Scientist: The target is dihydrofolate reductase: MTWVGLIWAEAHGGVIGAEGGMPWHVPEDMAHFKEVTLGAPVVMGRKTWDSLPERFRPLAGRDNIVVTRQQDWSEEGARRAATVAEAVRGLDRAWIIGGAEIFRQVIGDADHLEVTELDLDVAGDAYAPDKTGWRLVDEGEWHTSRTGVRYRFLGYER

The starting nanobody, numbered sequentially along its chain, is: QVQLQESGGGLVQPGGSLRLSCAASGFTPGYSIMSWVRQAPGEGREWVSSIMILQSATYYADSVKGRFTIARDNVKNTLYLLMDSLKSDDTAVYYCARIRTTQAVDHYSWGQGTQVTVSS

The predicted pose of the binder on its target:
């Protein structure tokens, strides 16, 4: 029985990405992401893996698992899995780090959502999964990033 | 390969104005975040301003709000910083940066910097 957490940042309207990246710069959220995920396996779709600059593949201090239907996919520093279920088999815990399609596939079976809420209006082409039925159990205070964007950390459980 | 080249720095009196330019190449502009960052002698780098290219959204440090304007020419792929009402505290090397934010990391590309000196 693997504990599965999802982690993402979203702007108003549930925007989590645009054109293969995140359309904001909040260094404090990057620090939060690292602190939360360091030391645990991270599971991602292939597009999320490809979005990482080559120097940062794999993410240090974490087992990197890439979910793809491409049977012959192989990259140094990552384990391939055909499905998220396969990716997490035999693990004590795992963090799902994206993208949007992977989040949608797994949110129904997850244990925790770690969500950074950004007080920001931006256009995007990737969106957070539906959180209907999830209970807010940890509501962080609002902060202002050194880049001017307001943010807070939210925890959800069912 | 990302290339960033700053220009337009110089010596100016308090209350004066300057326009910094950053010629950029080697990346697709649409998902880039571009920033100005400055470093005064003996200090760390201080974020000044950013533009989120896709949205044309602009952000400013409190120390420069109302005095500085960030702008971009999409045709020339050139970033500008229009600096008005300059003070001695604005003296620094100004760097242009391109930031690609991903789910897990920020990736920075830096220019070489241009010196701005505000002195009477």
């Amino acid at each position: 029985m693997t504990w599965v957490g999802l982690i993402w940042a979203e702007a108003h309207g549930g925007v989590i990405g645009a054109e293969g990246g995140m359309p904001w710069h909040v260094p404090e959220d990057m620090a939060h992401f690292k602190e939360v995920t360091l030391g645990a396996p991270v599971v991602m779709g292939r597009k999320t893996w490809d979005s990482l600059p080559e120097r940062f593949r794999p993410l240090a201090g974490r087992d990197n698992i890439v979910v793809t239907r491409q049977q012959d996919w192989s990259e140094e520093g990552a384990r391939r899995a055909a499905t998220v279920a396969e990716a997490v088999r035999g693990l004590d815990r795992a963090w799902i780090i994206g993208g949007a399609e992977i989040f949608r596939q797994v949110i129904g079976d997850a244990d925790h959502l770690e969500v950074t809420e950004l007080d920001l209006d931006v256009a995007g082409d990737a969106y957070a999964p539906d959180k209907t039925g999830w209970r807010l159990v940890d509501e962080g205070e609002w902060h202002t990033s050194r880049t001017g964007v307001r943010y807070r950390f939210l925890g959800y459980e069912r | 390969q990302v290339q960033l080249q700053e220009s337009g720095g110089g010596l100016v009196q308090p209350g004066g104005s300057l326009r910094l330019s950053c010629a950029a190449s080697g990346f697709t502009p649409g998902y880039s975040i571009m920033s100005w960052v400055r470093q005064a002698p003996g200090e760390g780098r201080e974020w000044v301003s950013s533009i989120m290219i896709l949205q044309s959204a602009t952000y400013y440090a409190d120390s420069v709000k109302g005095r500085f304007t960030i702008a971009r020419d999409n045709v020339k792929n050139t970033l500008y910083l229009l600096m008005d009402s300059l003070k001695s505290d604005d003296t620094a090397v100004y760097y242009c940066a391109r930031i690609r934010t991903t789910q897990a990391v920020d990736h920075y590309s830096w220019g070489q910097g241009t010196q701005v000196t505000v002195s009477s």

Colleague: All structures and binding outcomes here are computed predictions, not measurements.

Scientist: The first step is Q103L, in the binder's CDR3. The glutamine only grazes target M22, M30, F33 and I97. What does leucine do?

Colleague: It is predicted to impair binding. The variant has no reliable pose, so contacts cannot explain why. The starting design stays the parent, the one we edit next.

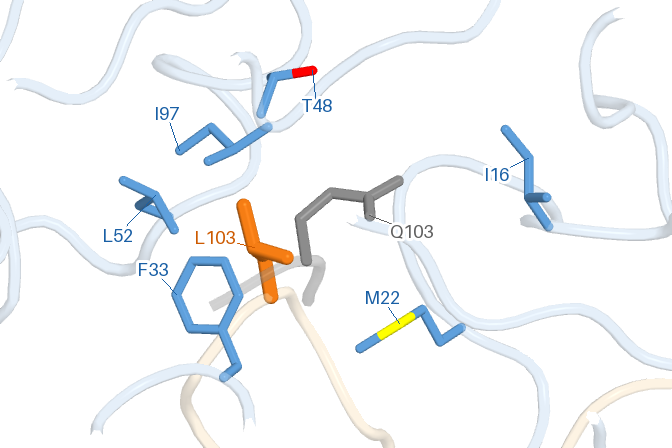
Q103L is shown with the old side chain gray, the new one orange and target residues, including M22, F33 and I97, blue. Throughout, dashed lines are the polar contacts of just the one model drawn; only those that persist from model to model count as bonds in the text.

Scientist: What about T101L with V105P in CDR3? T101 lies against target M22 and hydrogen-bonds to the backbones of M22 and W24, while V105 rests on target P53 and F56.

Colleague: Predicted binding is sharply reduced, with no dependable pose. Leucine removes a hydroxyl and proline restricts the backbone, so either could upset the loop.

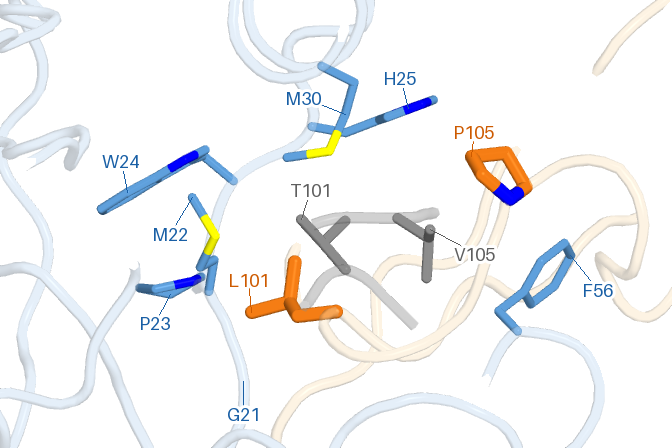
T101L and V105P are overlaid on the parent's pose near target M22, W24 and F56.

Scientist: Next come I33T in CDR1 and I99S in CDR3. Both isoleucines touch target H25, and I33 also meets target W24.

Colleague: The pair is predicted to be very harmful. Its placement is uncertain, but smaller, polar side chains may cover those rings poorly.

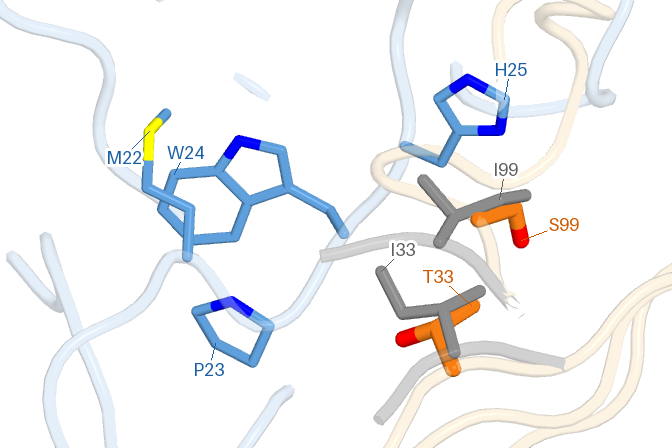
I33T and I99S are overlaid on the parent's pose beside target W24 and H25.

Scientist: And L54N with D106L? In CDR2, L54 brushes target A18 and A123. In CDR3, D106 hydrogen-bonds to target H25 and touches target M30.

Colleague: They are predicted to impair binding, and the pose is unresolved. Leucine cannot make aspartate's side-chain hydrogen bonds, though L54N may matter just as much.

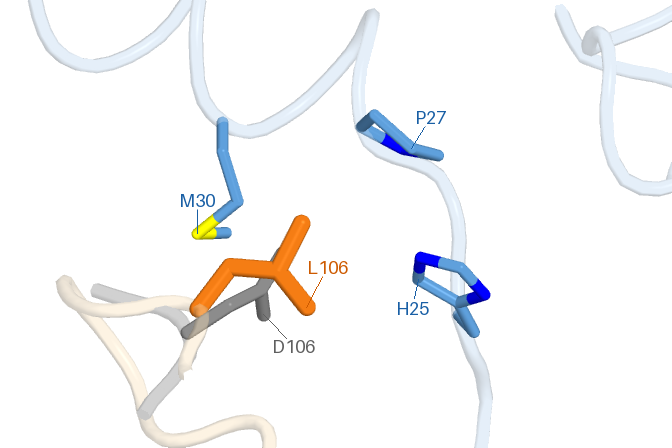
D106L is shown with target H25, P27 and M30.

Scientist: Suppose I33W alone enlarges the side chain against target W24 and H25?

Colleague: Predicted binding is reduced. Tryptophan may be too bulky here, but there is no trustworthy pose to confirm that.

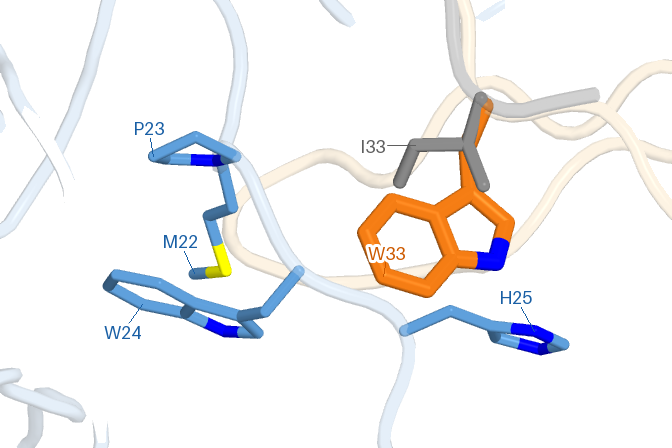
I33W is shown beside target P23, W24 and H25.

Scientist: How does H107E fare? That CDR3 histidine leans on target P53.

Colleague: It is predicted to improve binding and joins the parent. Glutamate keeps that contact, reaches target R55 and F56, and forms a salt bridge with R55. Pairing opposite charges probably outweighs the loss of binder D106's hydrogen bond to target H25.

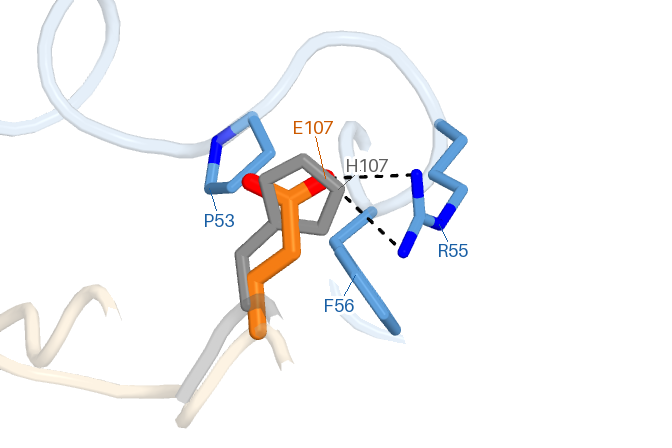
H107E is shown with target P53, R55 and F56.

Scientist: On that parent, what do I99L and V105L do? I99 touches target H25, and V105 touches target P53 and F56.

Colleague: They are predicted to impair binding severely, leaving no reliable pose. Both positions stay hydrophobic, so shape, perhaps branching near the backbone, seems to matter at one or both.

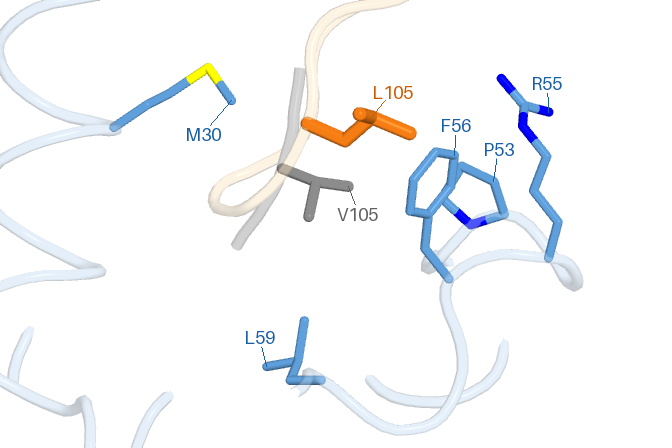
V105L is shown near target P53, F56 and L59.

Scientist: Then Y31R with D106M? Y31, in CDR1, sits against target E19, and D106 still touches target M30.

Colleague: The combination is predicted to be harmful. Arginine adds a hydrogen bond to target E19's backbone, without a salt bridge, and methionine touches target P27 as well as M30. These added contacts don't explain the decline.

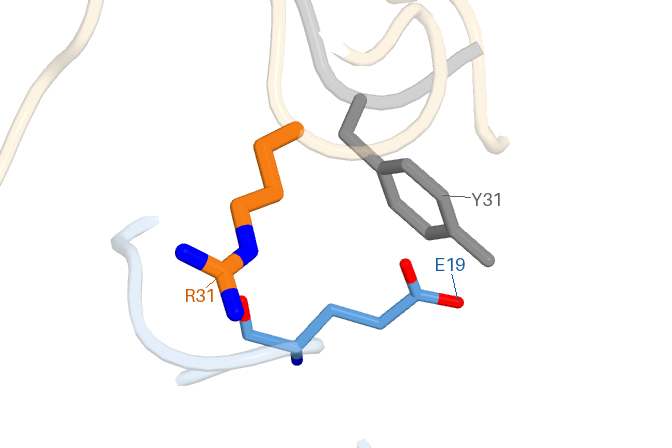
Y31R is shown beside target E19.

Scientist: Q103L comes up on this parent too, where the glutamine rests against target T48. What happens?

Colleague: Predicted binding is again reduced. Leucine meets target F33 and I97, and binder D106 regains its bond to target H25. However, binder R100 loses its bond to target S51's backbone, and binder E107 leaves target F56. Glutamine's polar tip may seat the loop better.

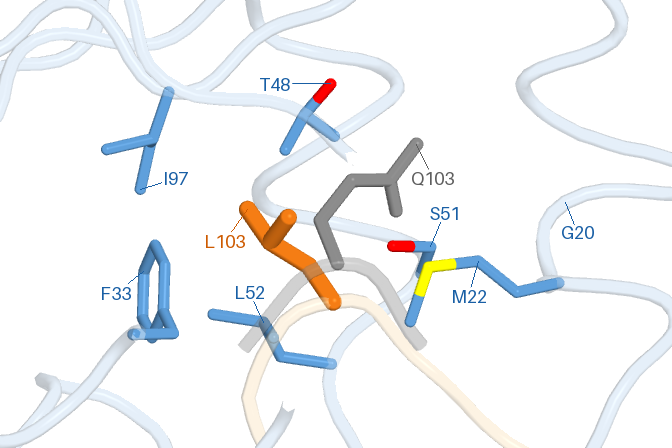
Q103L is shown among target F33, T48 and I97.

Scientist: What about Y108F in CDR3? The tyrosine both touches and hydrogen-bonds to target H25.

Colleague: It is predicted to impair binding. Phenylalanine keeps the contact but lacks the bond, suggesting that the hydroxyl helps in this parent. Binder D106 bonds to target H25 instead, and binder E107 loses target F56.

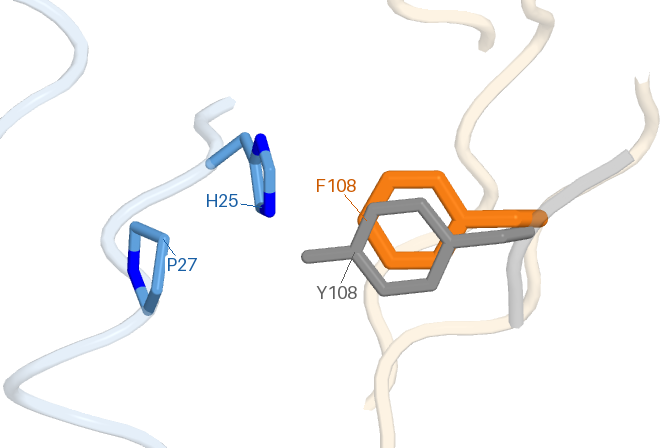
Y108F is shown with target H25 and P27.

Scientist: And T101F alone, at the threonine bonded to the backbones of target M22 and W24?

Colleague: It is predicted to be very harmful, with no dependable pose. A large ring may block the close approach those bonds need, which would also fit the step containing T101L.

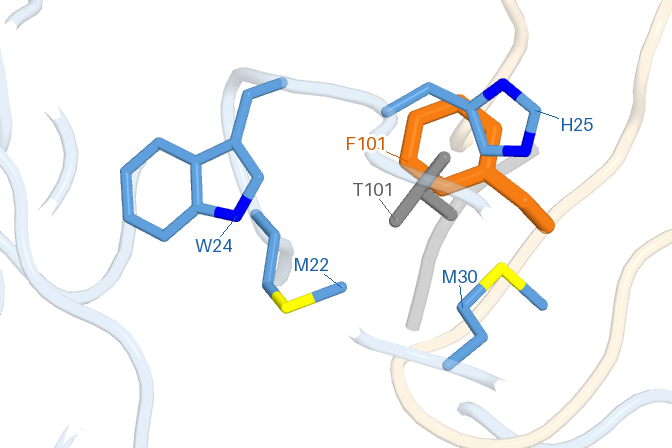
T101F is shown near target M22, W24 and H25.

Scientist: This step pairs Y31F with I33M. Y31 contacts target E19, and I33 contacts target W24 and H25.

Colleague: Predicted binding is reduced, although both replacements keep those partners. Binder D106 trades its contact with target M30 for a bond to target H25, and binder E107 leaves target F56. The cost may be indirect, and neither edit can be singled out.

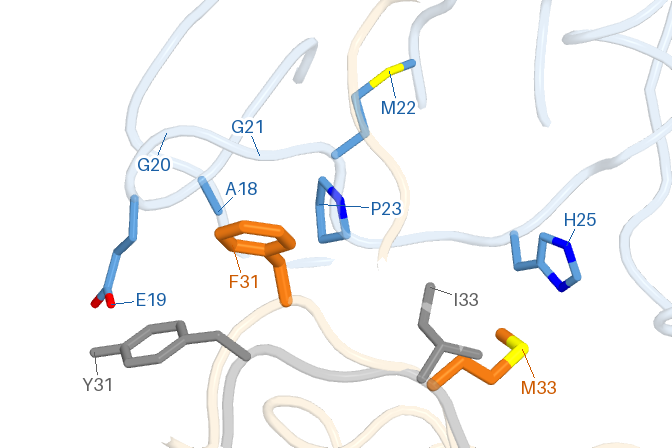
Y31F and I33M are shown with target E19, P23 and H25.

Scientist: What of S32L with Q55A? S32, in CDR1, has no consistent target contact, and Q55, in CDR2, only skims target P23 and A123 in this parent.

Colleague: Predicted binding is greatly improved, and both edits carry forward. Leucine settles against target A18, E19 and P23, and alanine against target V122. Binder L54 gains a backbone-to-backbone bond with target A123, binder R100 bonds to target G20's backbone, and binder M52 reaches target V149. Binder Y108 lets go of target H25, and E107 of target F56. Leucine may fill a gap while alanine lets CDR2 draw closer, but their contributions cannot be separated.

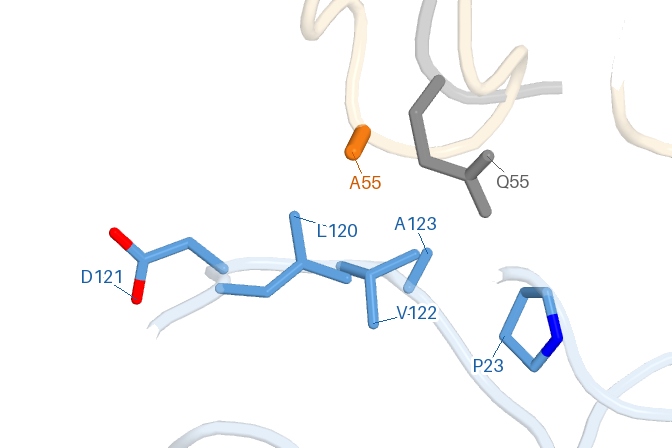
Q55A is shown near target P23, V122 and A123.

Scientist: How does I33Q do, where isoleucine still lies against target W24 and H25?

Colleague: Predicted binding is essentially unchanged, so the parent keeps isoleucine. Glutamine holds both contacts, adds target P23 and hydrogen-bonds to target W24's backbone. Other binder residues gain contacts too, but L32 loses its hold on target A18, E19 and P23. The gains and losses may cancel.

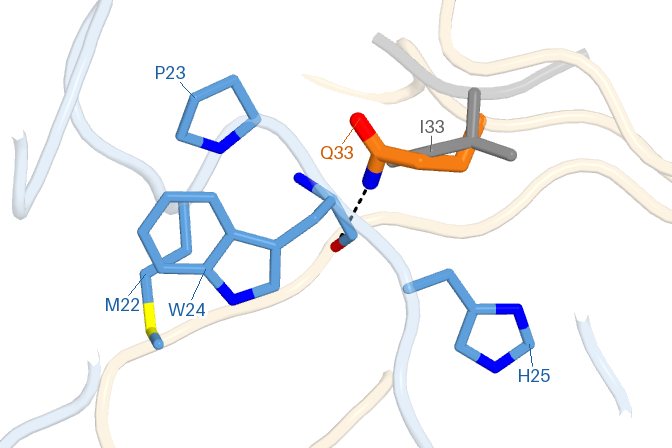
I33Q is shown beside target P23, W24 and H25.

Scientist: Next is M52Y in CDR2. The methionine touches target W24, L120 and V149.

Colleague: It is predicted to be helpful and enters the parent. Tyrosine keeps those contacts and hydrogen-bonds to target H25's backbone. Binder Q103 also gains target M22, while binder Y59 loses target T147. The ring probably preserves the hydrophobic fit while its hydroxyl adds an anchor.

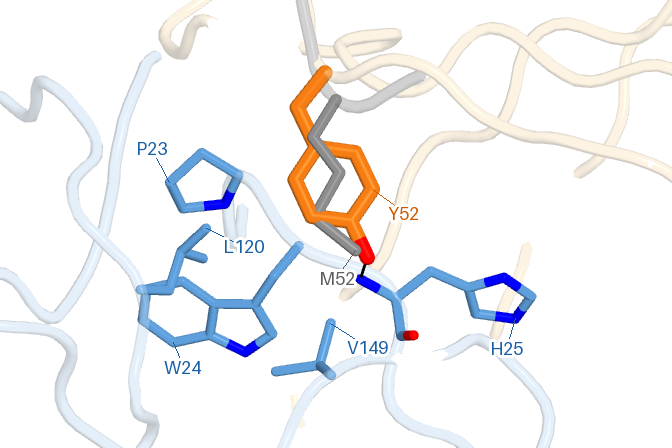
M52Y is shown with target W24, H25, L120 and V149.

Scientist: And R100Q with A104W in CDR3? R100 bonds to the backbones of target G20 and S51, and A104 touches target F33.

Colleague: Predicted binding is sharply reduced. Tryptophan reaches target F33, T48, L52, L59 and I97, but glutamine finds no stable partner. Backbone bonds from binder G30 to target E19 and from binder L54 to target A123 also disappear. Losing arginine, adding bulk, or both may unseat the binder.

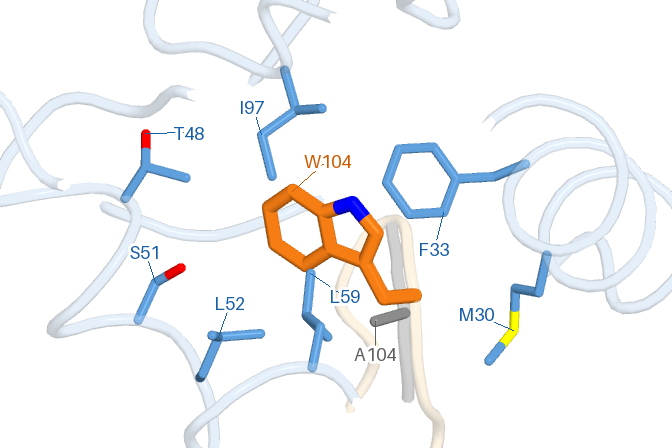
A104W is shown among target F33, T48, L52, L59 and I97.

Scientist: What does A57F do? This CDR2 alanine hardly reaches target L120.

Colleague: It is predicted to impair binding. The ring contacts target L120, G148 and V149, but its neighbours rearrange. Binder framework residue W47 trades target R146 for H25, and binder Y59 trades target V149 for T147 and a bond to R146's backbone. That shift may cost more than the ring contributes.

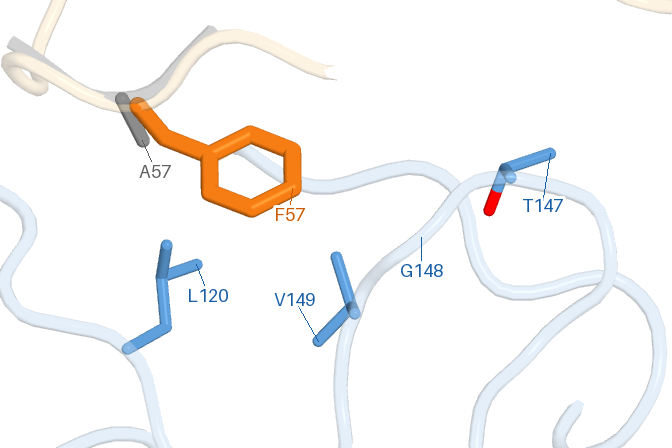
A57F is shown near target L120, G148 and V149.

Scientist: And L32Y with A55P? L32 rests on target A18, E19 and P23, and A55 on target V122.

Colleague: Together they are predicted to be harmful. Tyrosine makes no lasting contact, while proline touches target D121 and V122. Binder Y31 takes over target A18 and E19, but binder G30 loses its bond to E19, and binder Y52 and L54 lose packing against target V149 and A123, respectively. Tyrosine may not fit leucine's niche, or proline may strain CDR2.

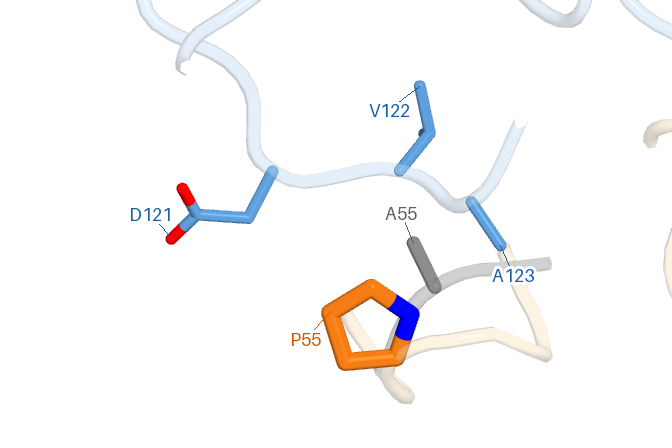
A55P is shown with target D121, V122 and A123.

Scientist: Which design comes out best overall?

Colleague: The one carrying S32L, M52Y, Q55A and H107E. Its interface is confidently modelled, and its predicted binding is greatly improved over the start: QVQLQESGGGLVQPGGSLRLSCAASGFTPGYLIMSWVRQAPGEGREWVSSIYILASATYYADSVKGRFTIARDNVKNTLYLLMDSLKSDDTAVYYCARIRTTQAVDEYSWGQGTQVTVSS

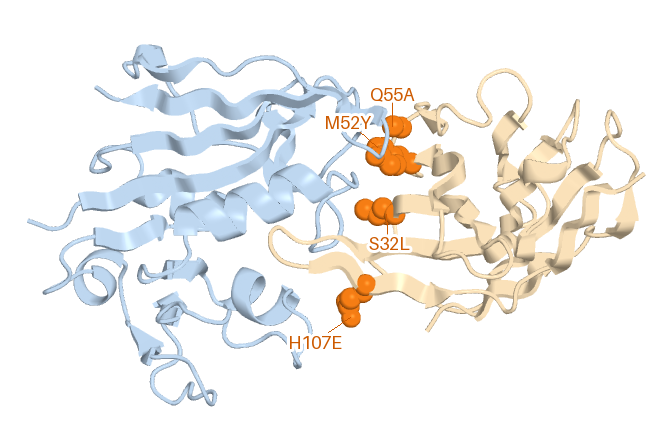
The whole final complex shows the target in pale blue and the binder in pale orange, with side chains that differ from the start as orange spheres.

Scientist: So what does this target want from a binder?

Colleague: The predictions favor hydrogen bonds to the target's backbone, surrounded by closely fitting side chains. Binder G30 bonds to target E19, Y52 to target H25, L54 to target A123, R100 to target G20 and S51, T101 to target M22 and W24, and Q103 to target I7.

They also favor an acidic residue at binder position 107, facing target R55, and a tyrosine at 52 that both packs and bonds. Leucine at 32 with alanine at 55 is favored as a pair. Position 33 accepts isoleucine or glutamine against target W24 and H25. Single edits support keeping threonine at 101, glutamine at 103 and a small residue at 57, while the case for binder I99, R100, A104, V105 and D106 rests on combined edits.

The predictions argue against large rings at binder positions 33, 57 and 101, leucine at 103, and removing Y108's hydroxyl while it bonds to target H25. They disfavor extra hydrophobic contact when it comes at the expense of existing bonds to the target's backbone.